The target was the heme-degrading monooxygenase HmoA from Paenibacillus.

Target sequence: MNNESIHHMIIFSLQHEAGSEAAEAFMRDAEHQLTKIPGVKQFRAFRLKPNNHMDYGISMVFDSQEDYAAYASHPLHDDFENLRWKREATRAMVIDYDY

Starting binder sequence: MKRLIKILAALLGVKEGEKELEEFLKEKGISEEDRKKIVLFIKAMQKNYFRNKPEEEVVEQAMNKFSLYFPSVSEEVIKALAELMLELKREANQ

Folding the sequences together gives this model.
Amino acid sequence: MNNESIHHMIIFSLQHEAGSEAAEAFMRDAEHQLTKIPGVKQFRAFRLKPNNHMDYGISMVFDSQEDYAAYASHPLHDDFENLRWKREATRAMVIDYDY
Amino acid sequence: MKRLIKILAALLGVKEGEKELEEFLKEKGISEEDRKKIVLFIKAMQKNYFRNKPEEEVVEQAMNKFSLYFPSVSEEVIKALAELMLELKREANQ
């Protein structure tokens, strides 16, 4: 098993009602913008089942901690964070995992 | 905290500065895994993120970034790390 891979997941809720057009547009925009960032692999956008405390999630994989740090500091990540995430996300939990 | 932040910024300009930052973070109860990630995030932010940002935006943006990726880290430490980013940017512009 390659222990250098970084499995990054974030689960969250939005100010928009889950399943609404606005929530679904947010998820499409997140996928469109974040997958432009170099190093992002295996991107998934998903909706959580109602028994969870949060409504949505995204996940991705990086080949190294350096790639992960570059993603998190990338100008496109900043744009999404400042223009969409900061305004629309209400709760979030980052879940990084080994496998 | 302001004086310590300036000392840490100056030390990060030499080889051993990363160890001093990790020791500061260890004193604040930050896990070994998070300390390593924080060091890499700071380096990546210096390289890729703050090149074109005005100084008045650095602290807020860095606080948002560190809060998102390190949710178990106290707001006091988050603010210190954001101020460290500002001092590092100032030193890079000299």

All structures and binding outcomes described here were predicted by computation, not measured.

## Trial 1: L40K

L40K, in the binder's third helix, was expected to reduce affinity relative to the parent sequence (the best design so far, here the starting one). Leucine had rested against target Q65 and E66. Lysine kept those contacts and added a salt bridge to E66, which perhaps did not repay the cost of shielding a charge from water. The mutation was dropped.

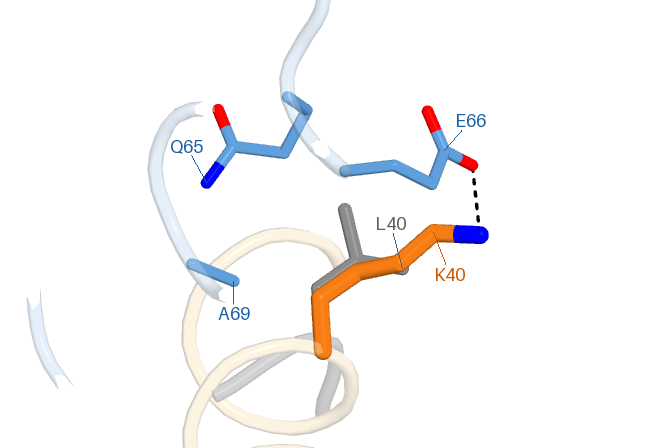
L40K near target Q65 and E66, with the old side chain in gray, the new one in orange and target residues in blue. Here and below, any dashes link polar atoms that lie close in one sampled model; the discussion ignores those that don't recur across predictions.

## Trial 2: F41H

F41H, one position along, was expected to lower affinity and was not kept. Phenylalanine had covered target A69 and A72, whereas the histidine variant could not be placed reliably. A smaller, more polar ring was probably a poor partner for those alanine methyl groups.

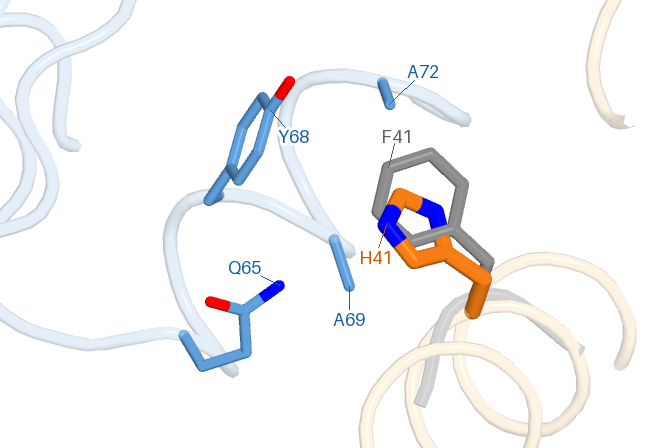
F41H beside target Y68, A69 and A72.

## Trial 3: K65H and Y69W

A large drop in affinity was expected from K65H with Y69W, both in the fourth helix. Binder K65 had formed salt bridges with target D78 and E81 and hydrogen bonds with H77 and the A72 backbone. Binder Y69 had lain against target H8, Y68, A72 and H77. No dependable complex emerged, and the pair was rejected. Histidine's shorter reach and mostly absent charge, tryptophan's bulk, or both could have been responsible.

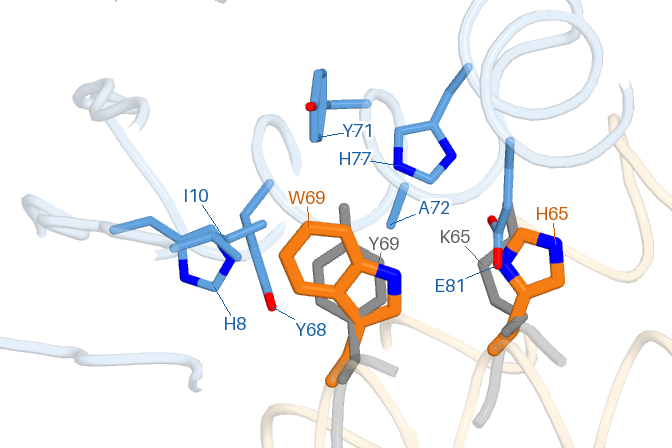
K65H and Y69W near target H8, Y68, A72, H77 and E81.

## Trial 4: F41W

F41W was expected to enhance affinity, and it entered the parent sequence. Tryptophan retained phenylalanine's contacts with target A69 and A72, extended to target Y68 and hydrogen-bonded to Q65. Its broad ring and polar NH seemed to suit a nonpolar patch with a polar edge. Elsewhere, binder L68 and Y69 reached target A92 and V94 respectively, while binder Q61 and K65 lost hydrogen bonds to target N82 and H77.

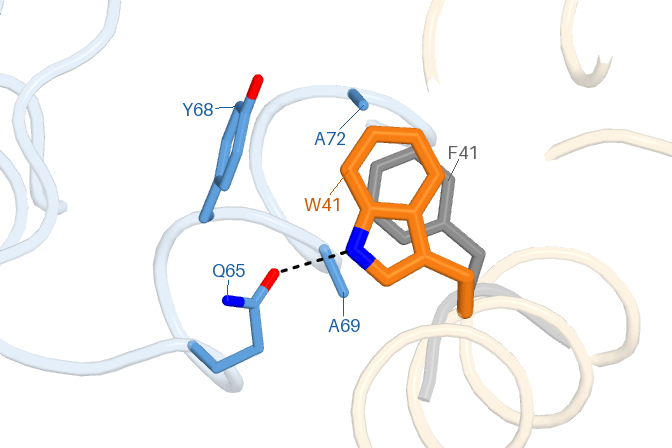
F41W with target Q65, Y68, A69 and A72.

## Trial 5: N48Q and K65E

Together, N48Q and K65E were expected to reduce affinity sharply, so neither was retained. Binder N48 had touched target S73, and binder K65 had bonded to E81 and the A72 backbone. The variant's position on the target was uncertain. Placing a negative charge near E81 was a likely cause, although the longer glutamine could have contributed.

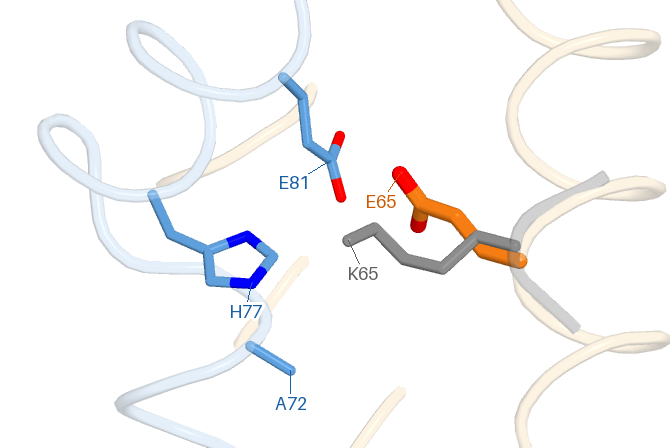
K65E, laid onto the earlier design's pose, near target A72, H77 and E81.

## Trial 6: L40V and A44M

Enhanced affinity was expected from L40V with A44M, and both joined the parent sequence. Valine preserved leucine's contacts with target Q65 and E66. One helical turn away, alanine had reached only target A69, but methionine spread across E66, A69 and A70. Binder M45 and L68 also gained contact with target A72 and I10 respectively, though binder N48 moved off S73 and binder E33 approached the like-charged target D98. Fuller nonpolar coverage plausibly explained the gain, but neither mutation was tested alone.

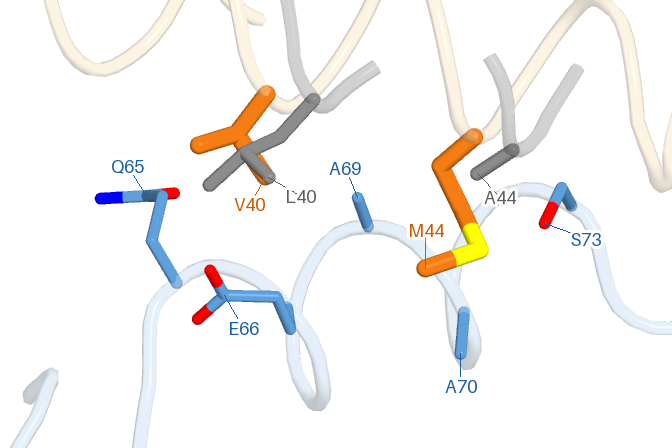
L40V and A44M along target Q65, E66, A69 and A70.

## Trial 7: V40K and Y49N

The combination of V40K and Y49N was expected to reduce affinity greatly and was discarded. Binder Y49 had leaned on target S73 and D78 and hydrogen-bonded to D78 and E81. The variant had no trustworthy placement. Asparagine may have been too short to span that site, and lysine had already fared poorly at position 40, beside target Q65 and E66.

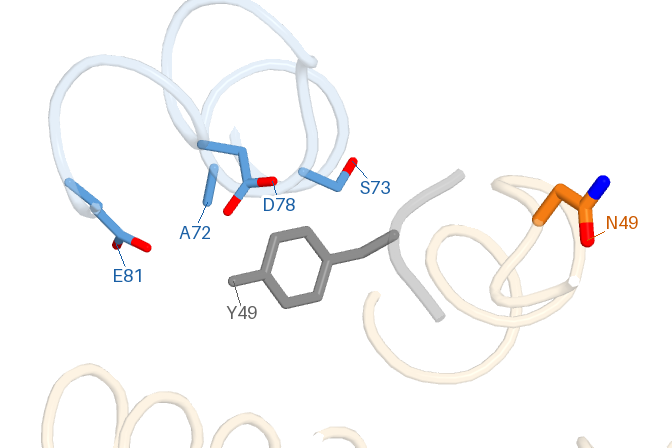
Y49N, overlaid on the earlier design's pose, near target S73, D78 and E81.

## Trial 8: M45A

On its own, M45A was expected to cause a steep loss of affinity, and the parent sequence kept methionine. That side chain had fitted against target A72 and S73, whereas alanine only grazed S73. The shortening probably left a gap over these small target residues.

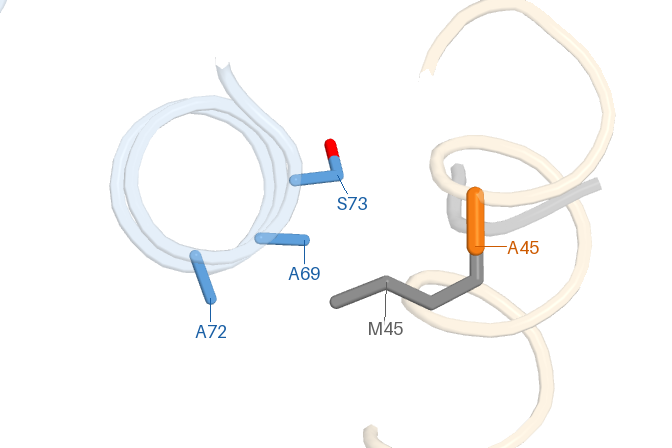
M45A opposite target A69, A72 and S73.

## Trial 9: W41M

Much lower affinity was expected for W41M, which was set aside. Of tryptophan's contacts with target Q65, Y68, A69 and A72, methionine held only A72, and the Q65 hydrogen bond vanished. Binder M45 also lost A72, and binder Y49 lost its bond to E81. A slender, flexible chain apparently could not replace the broad ring.

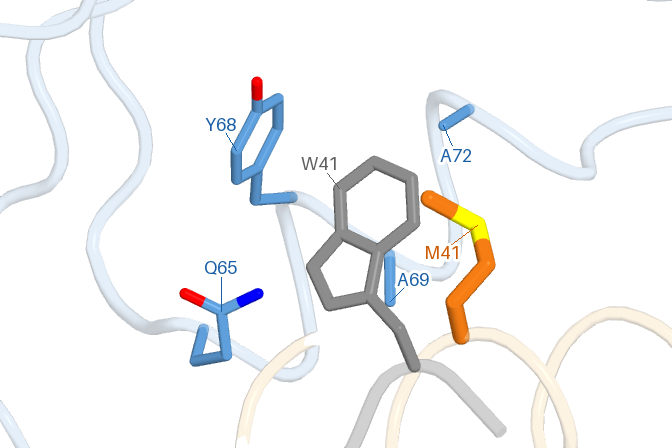
W41M near target Q65, Y68, A69 and A72.

## Trial 10: W41I

W41I was expected to reduce affinity markedly and was not adopted. The variant could not be positioned with confidence. Isoleucine is strongly hydrophobic but has neither tryptophan's reach toward target Y68 nor a donor for Q65, which suggested that hydrophobicity alone was insufficient here.

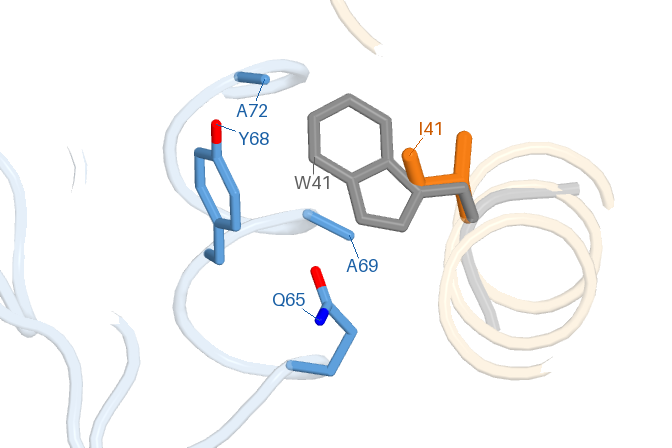
W41I, superimposed on the earlier design's pose, near target Q65, Y68, A69 and A72.

## Trial 11: P71A

P71A, in a binder loop, was expected to leave affinity essentially unchanged, and proline stayed. It had only brushed target V94, and alanine made no consistent contact, so this position appeared peripheral.

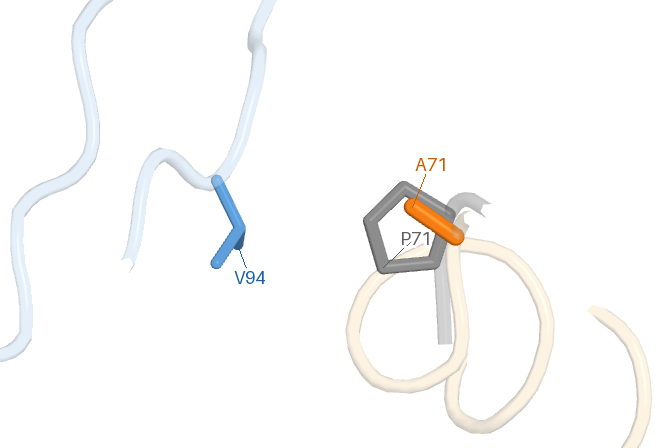
P71A near target V94.

## Trial 12: K37R and K53E

Pairing K37R with K53E was expected to reduce affinity, and neither was carried forward. In the third helix, arginine gained a hydrogen bond to target Q65 but lost lysine's salt bridge to D96. In the loop after that helix, glutamate replaced a salt bridge to target D78 with a like-charge encounter. Either electrostatic change could have outweighed the new bond.

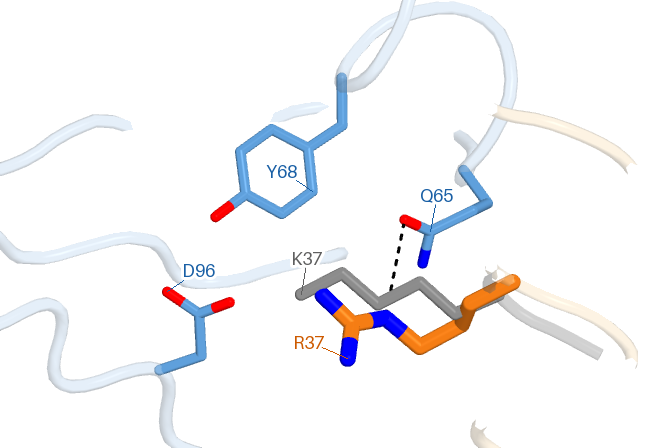
K37R with target Q65, Y68 and D96.

## Trial 13: K37S and V40N

Affinity was expected to fall considerably with K37S and V40N, and both were dropped. No reliable complex was obtained. Serine lacked the charge and length with which binder K37 had engaged target D96, while asparagine put a polar group where valine had met Q65 and E66. Their separate effects remained unknown.

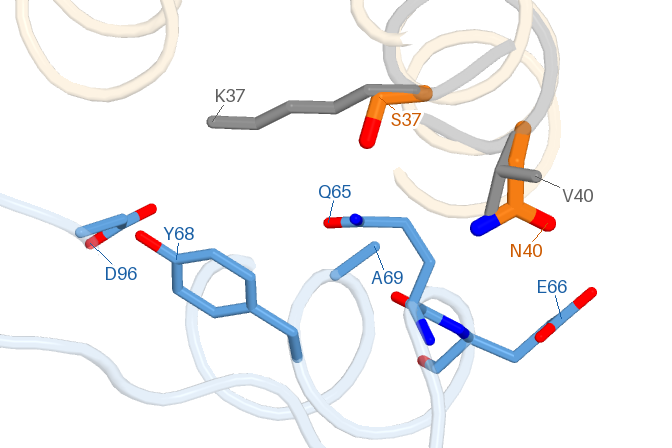
K37S and V40N, placed on the earlier design's pose, near target Q65, E66 and D96.

## Trial 14: Y49S and L68F

Y49S with L68F was expected to reduce affinity, leaving the parent sequence in place. Serine hydrogen-bonded to target D78 and the S73 backbone but lost tyrosine's bond to E81. Phenylalanine touched the same target strand residues as leucine, I10 and V94. Binder K65 gained bonds to H77 and D78, while binder K37 lost its D96 salt bridge and binder M45 lost A72. These mixed changes did not point to a single cause.

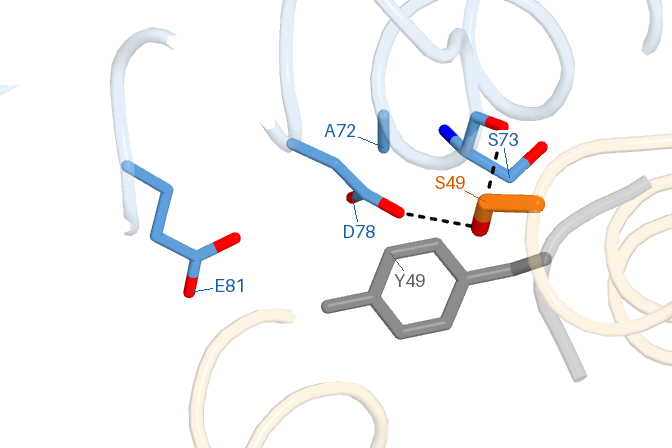
Y49S beside target S73, D78 and E81.

## Trial 15: W41M and M44Y

A major reduction in affinity was expected when W41M was combined with M44Y, and the pair was not kept. Tyrosine covered target E66, A69 and A70 as methionine had, but M41 made only glancing contact with A69 and A72, and binder M45 came away from A72 and S73. Since W41M alone had been very damaging, the result said little about tyrosine except that it offered no rescue.

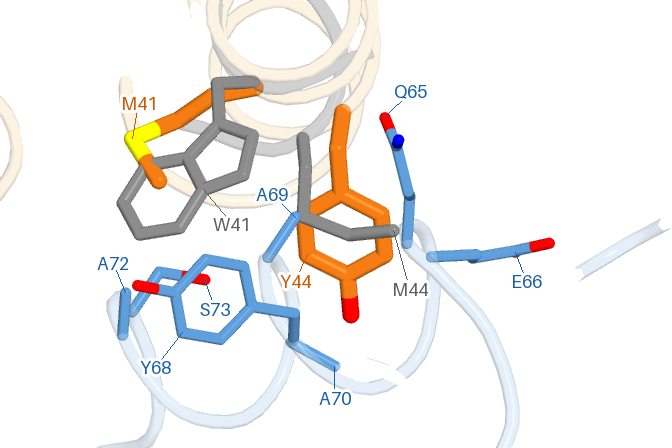
W41M and M44Y along target Q65, E66, A69, A70 and A72.

## Trial 16: Y49H and K65M

Y49H and K65M together were expected to weaken affinity severely and were rejected. The variant's binding mode was unresolved. Both original residues had bonded to target E81, so a shorter ring at position 49 and an uncharged chain at 65 may have left that acid without a partner.

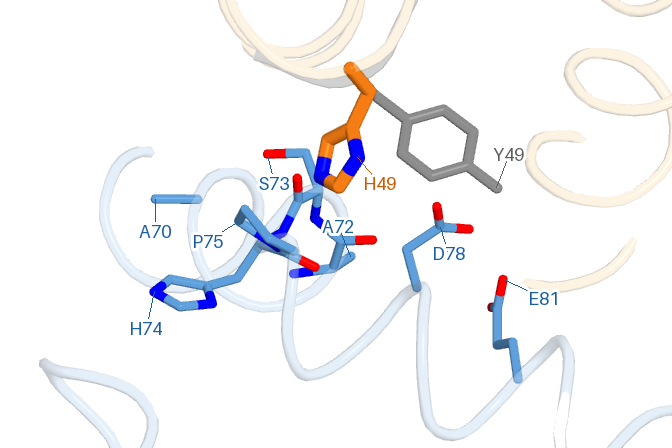
Y49H, laid over the earlier design's pose, near target S73, D78 and E81.

## Trial 17: Y49K and P71E

For Y49K with P71E, the expectation was far lower affinity, and neither mutation was retained. No convincing complex was found. Lysine's charge might have suited target D78 and E81, but it lacked the ring that had rested on S73 and D78. Although binder position 71 had tolerated alanine, glutamate near the nonpolar target V94 could also have been at fault.

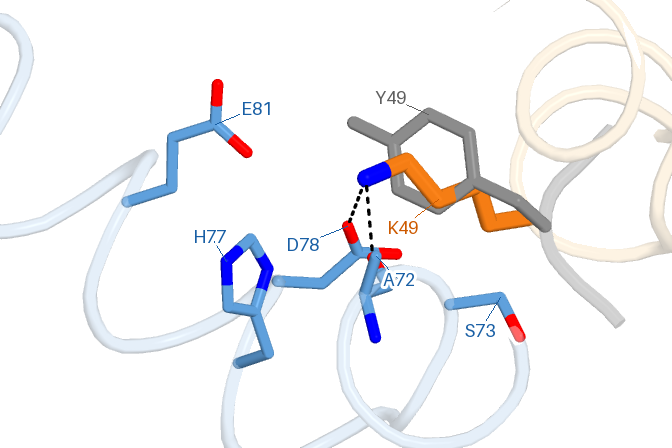
Y49K near target S73, D78 and E81.

## Trial 18: K53F and Y69H

K53F with Y69H was expected to reduce affinity substantially, and the parent sequence stood. Phenylalanine could not reproduce binder K53's salt bridge to target D78, and histidine offered less surface than tyrosine for target Y68 and A72. With the variant's placement in doubt, either loss remained a possible cause.

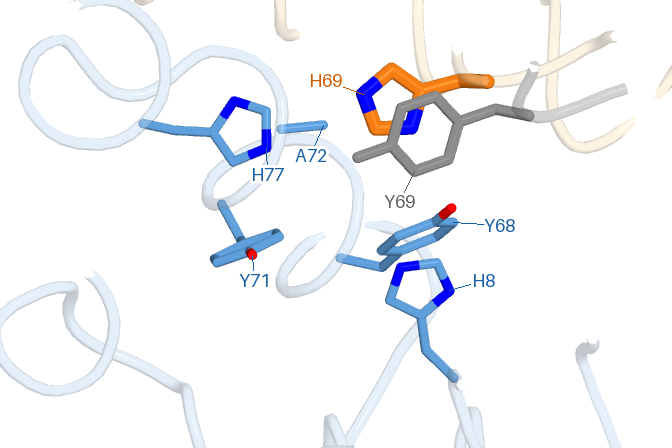
Y69H near target H8, Y68, A72 and H77.

## Trial 19: K37G and M45F

A pronounced loss of affinity was expected from K37G plus M45F, which were discarded. The variant had no well-defined position on the target. Glycine removed the side chain that had paired with target D96 and may have destabilized the third helix. A rigid phenylalanine may also have fitted target A72 and S73 less well than methionine.

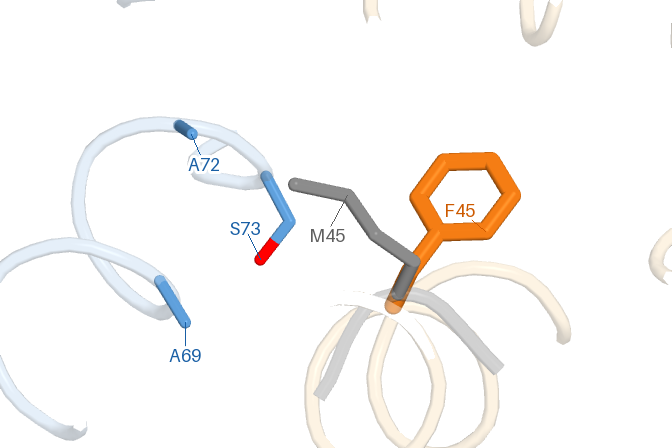
M45F opposite target A69, A72 and S73.

## The final design and the target's preferences

The best design carried L40V, F41W and A44M. It was expected to have much higher affinity than the starting binder, and its interface was modelled with confidence.

Final binder sequence: MKRLIKILAALLGVKEGEKELEEFLKEKGISEEDRKKIVVWIKMMQKNYFRNKPEEEVVEQAMNKFSLYFPSVSEEVIKALAELMLELKREANQ

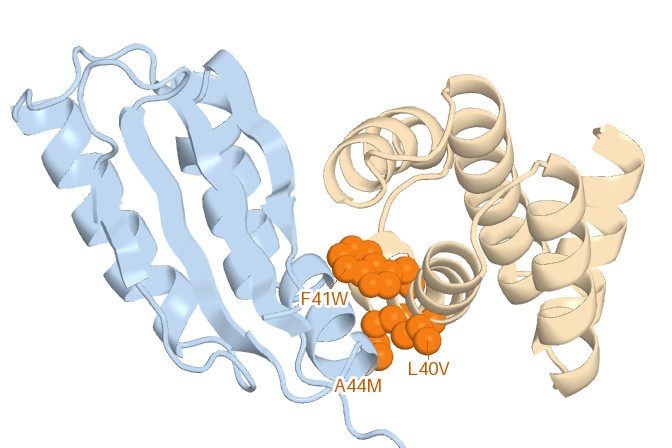
The whole final complex, with the target in pale blue, the binder in pale orange and side chains that differ from the start as orange spheres.

The predictions favored large, mostly nonpolar side chains over the alanine-rich target helix from Q65 to S73. The clearest case was binder position 41, where tryptophan outperformed phenylalanine, histidine, methionine and isoleucine. Methionine was strongly preferred to alanine at 45, and valine at 40 with methionine at 44 was favored as a pair.

Around this patch, the predictions favored keeping partners for the target's acids: binder K37 for D96, K53 for D78, K65 for E81, and Y49 for both D78 and E81. They also favored retaining binder L68 against target I10 and V94, and binder Y69 against target Y68 and A72. These positions were changed only in paired mutations, so their individual importance was less certain. Binder position 71 was indifferent to proline or alanine.

The changes the predictions suggested avoiding were smaller side chains at binder positions 41 and 45, lysine at 40 despite its salt bridge and, more tentatively, negative charges facing target D78 or E81.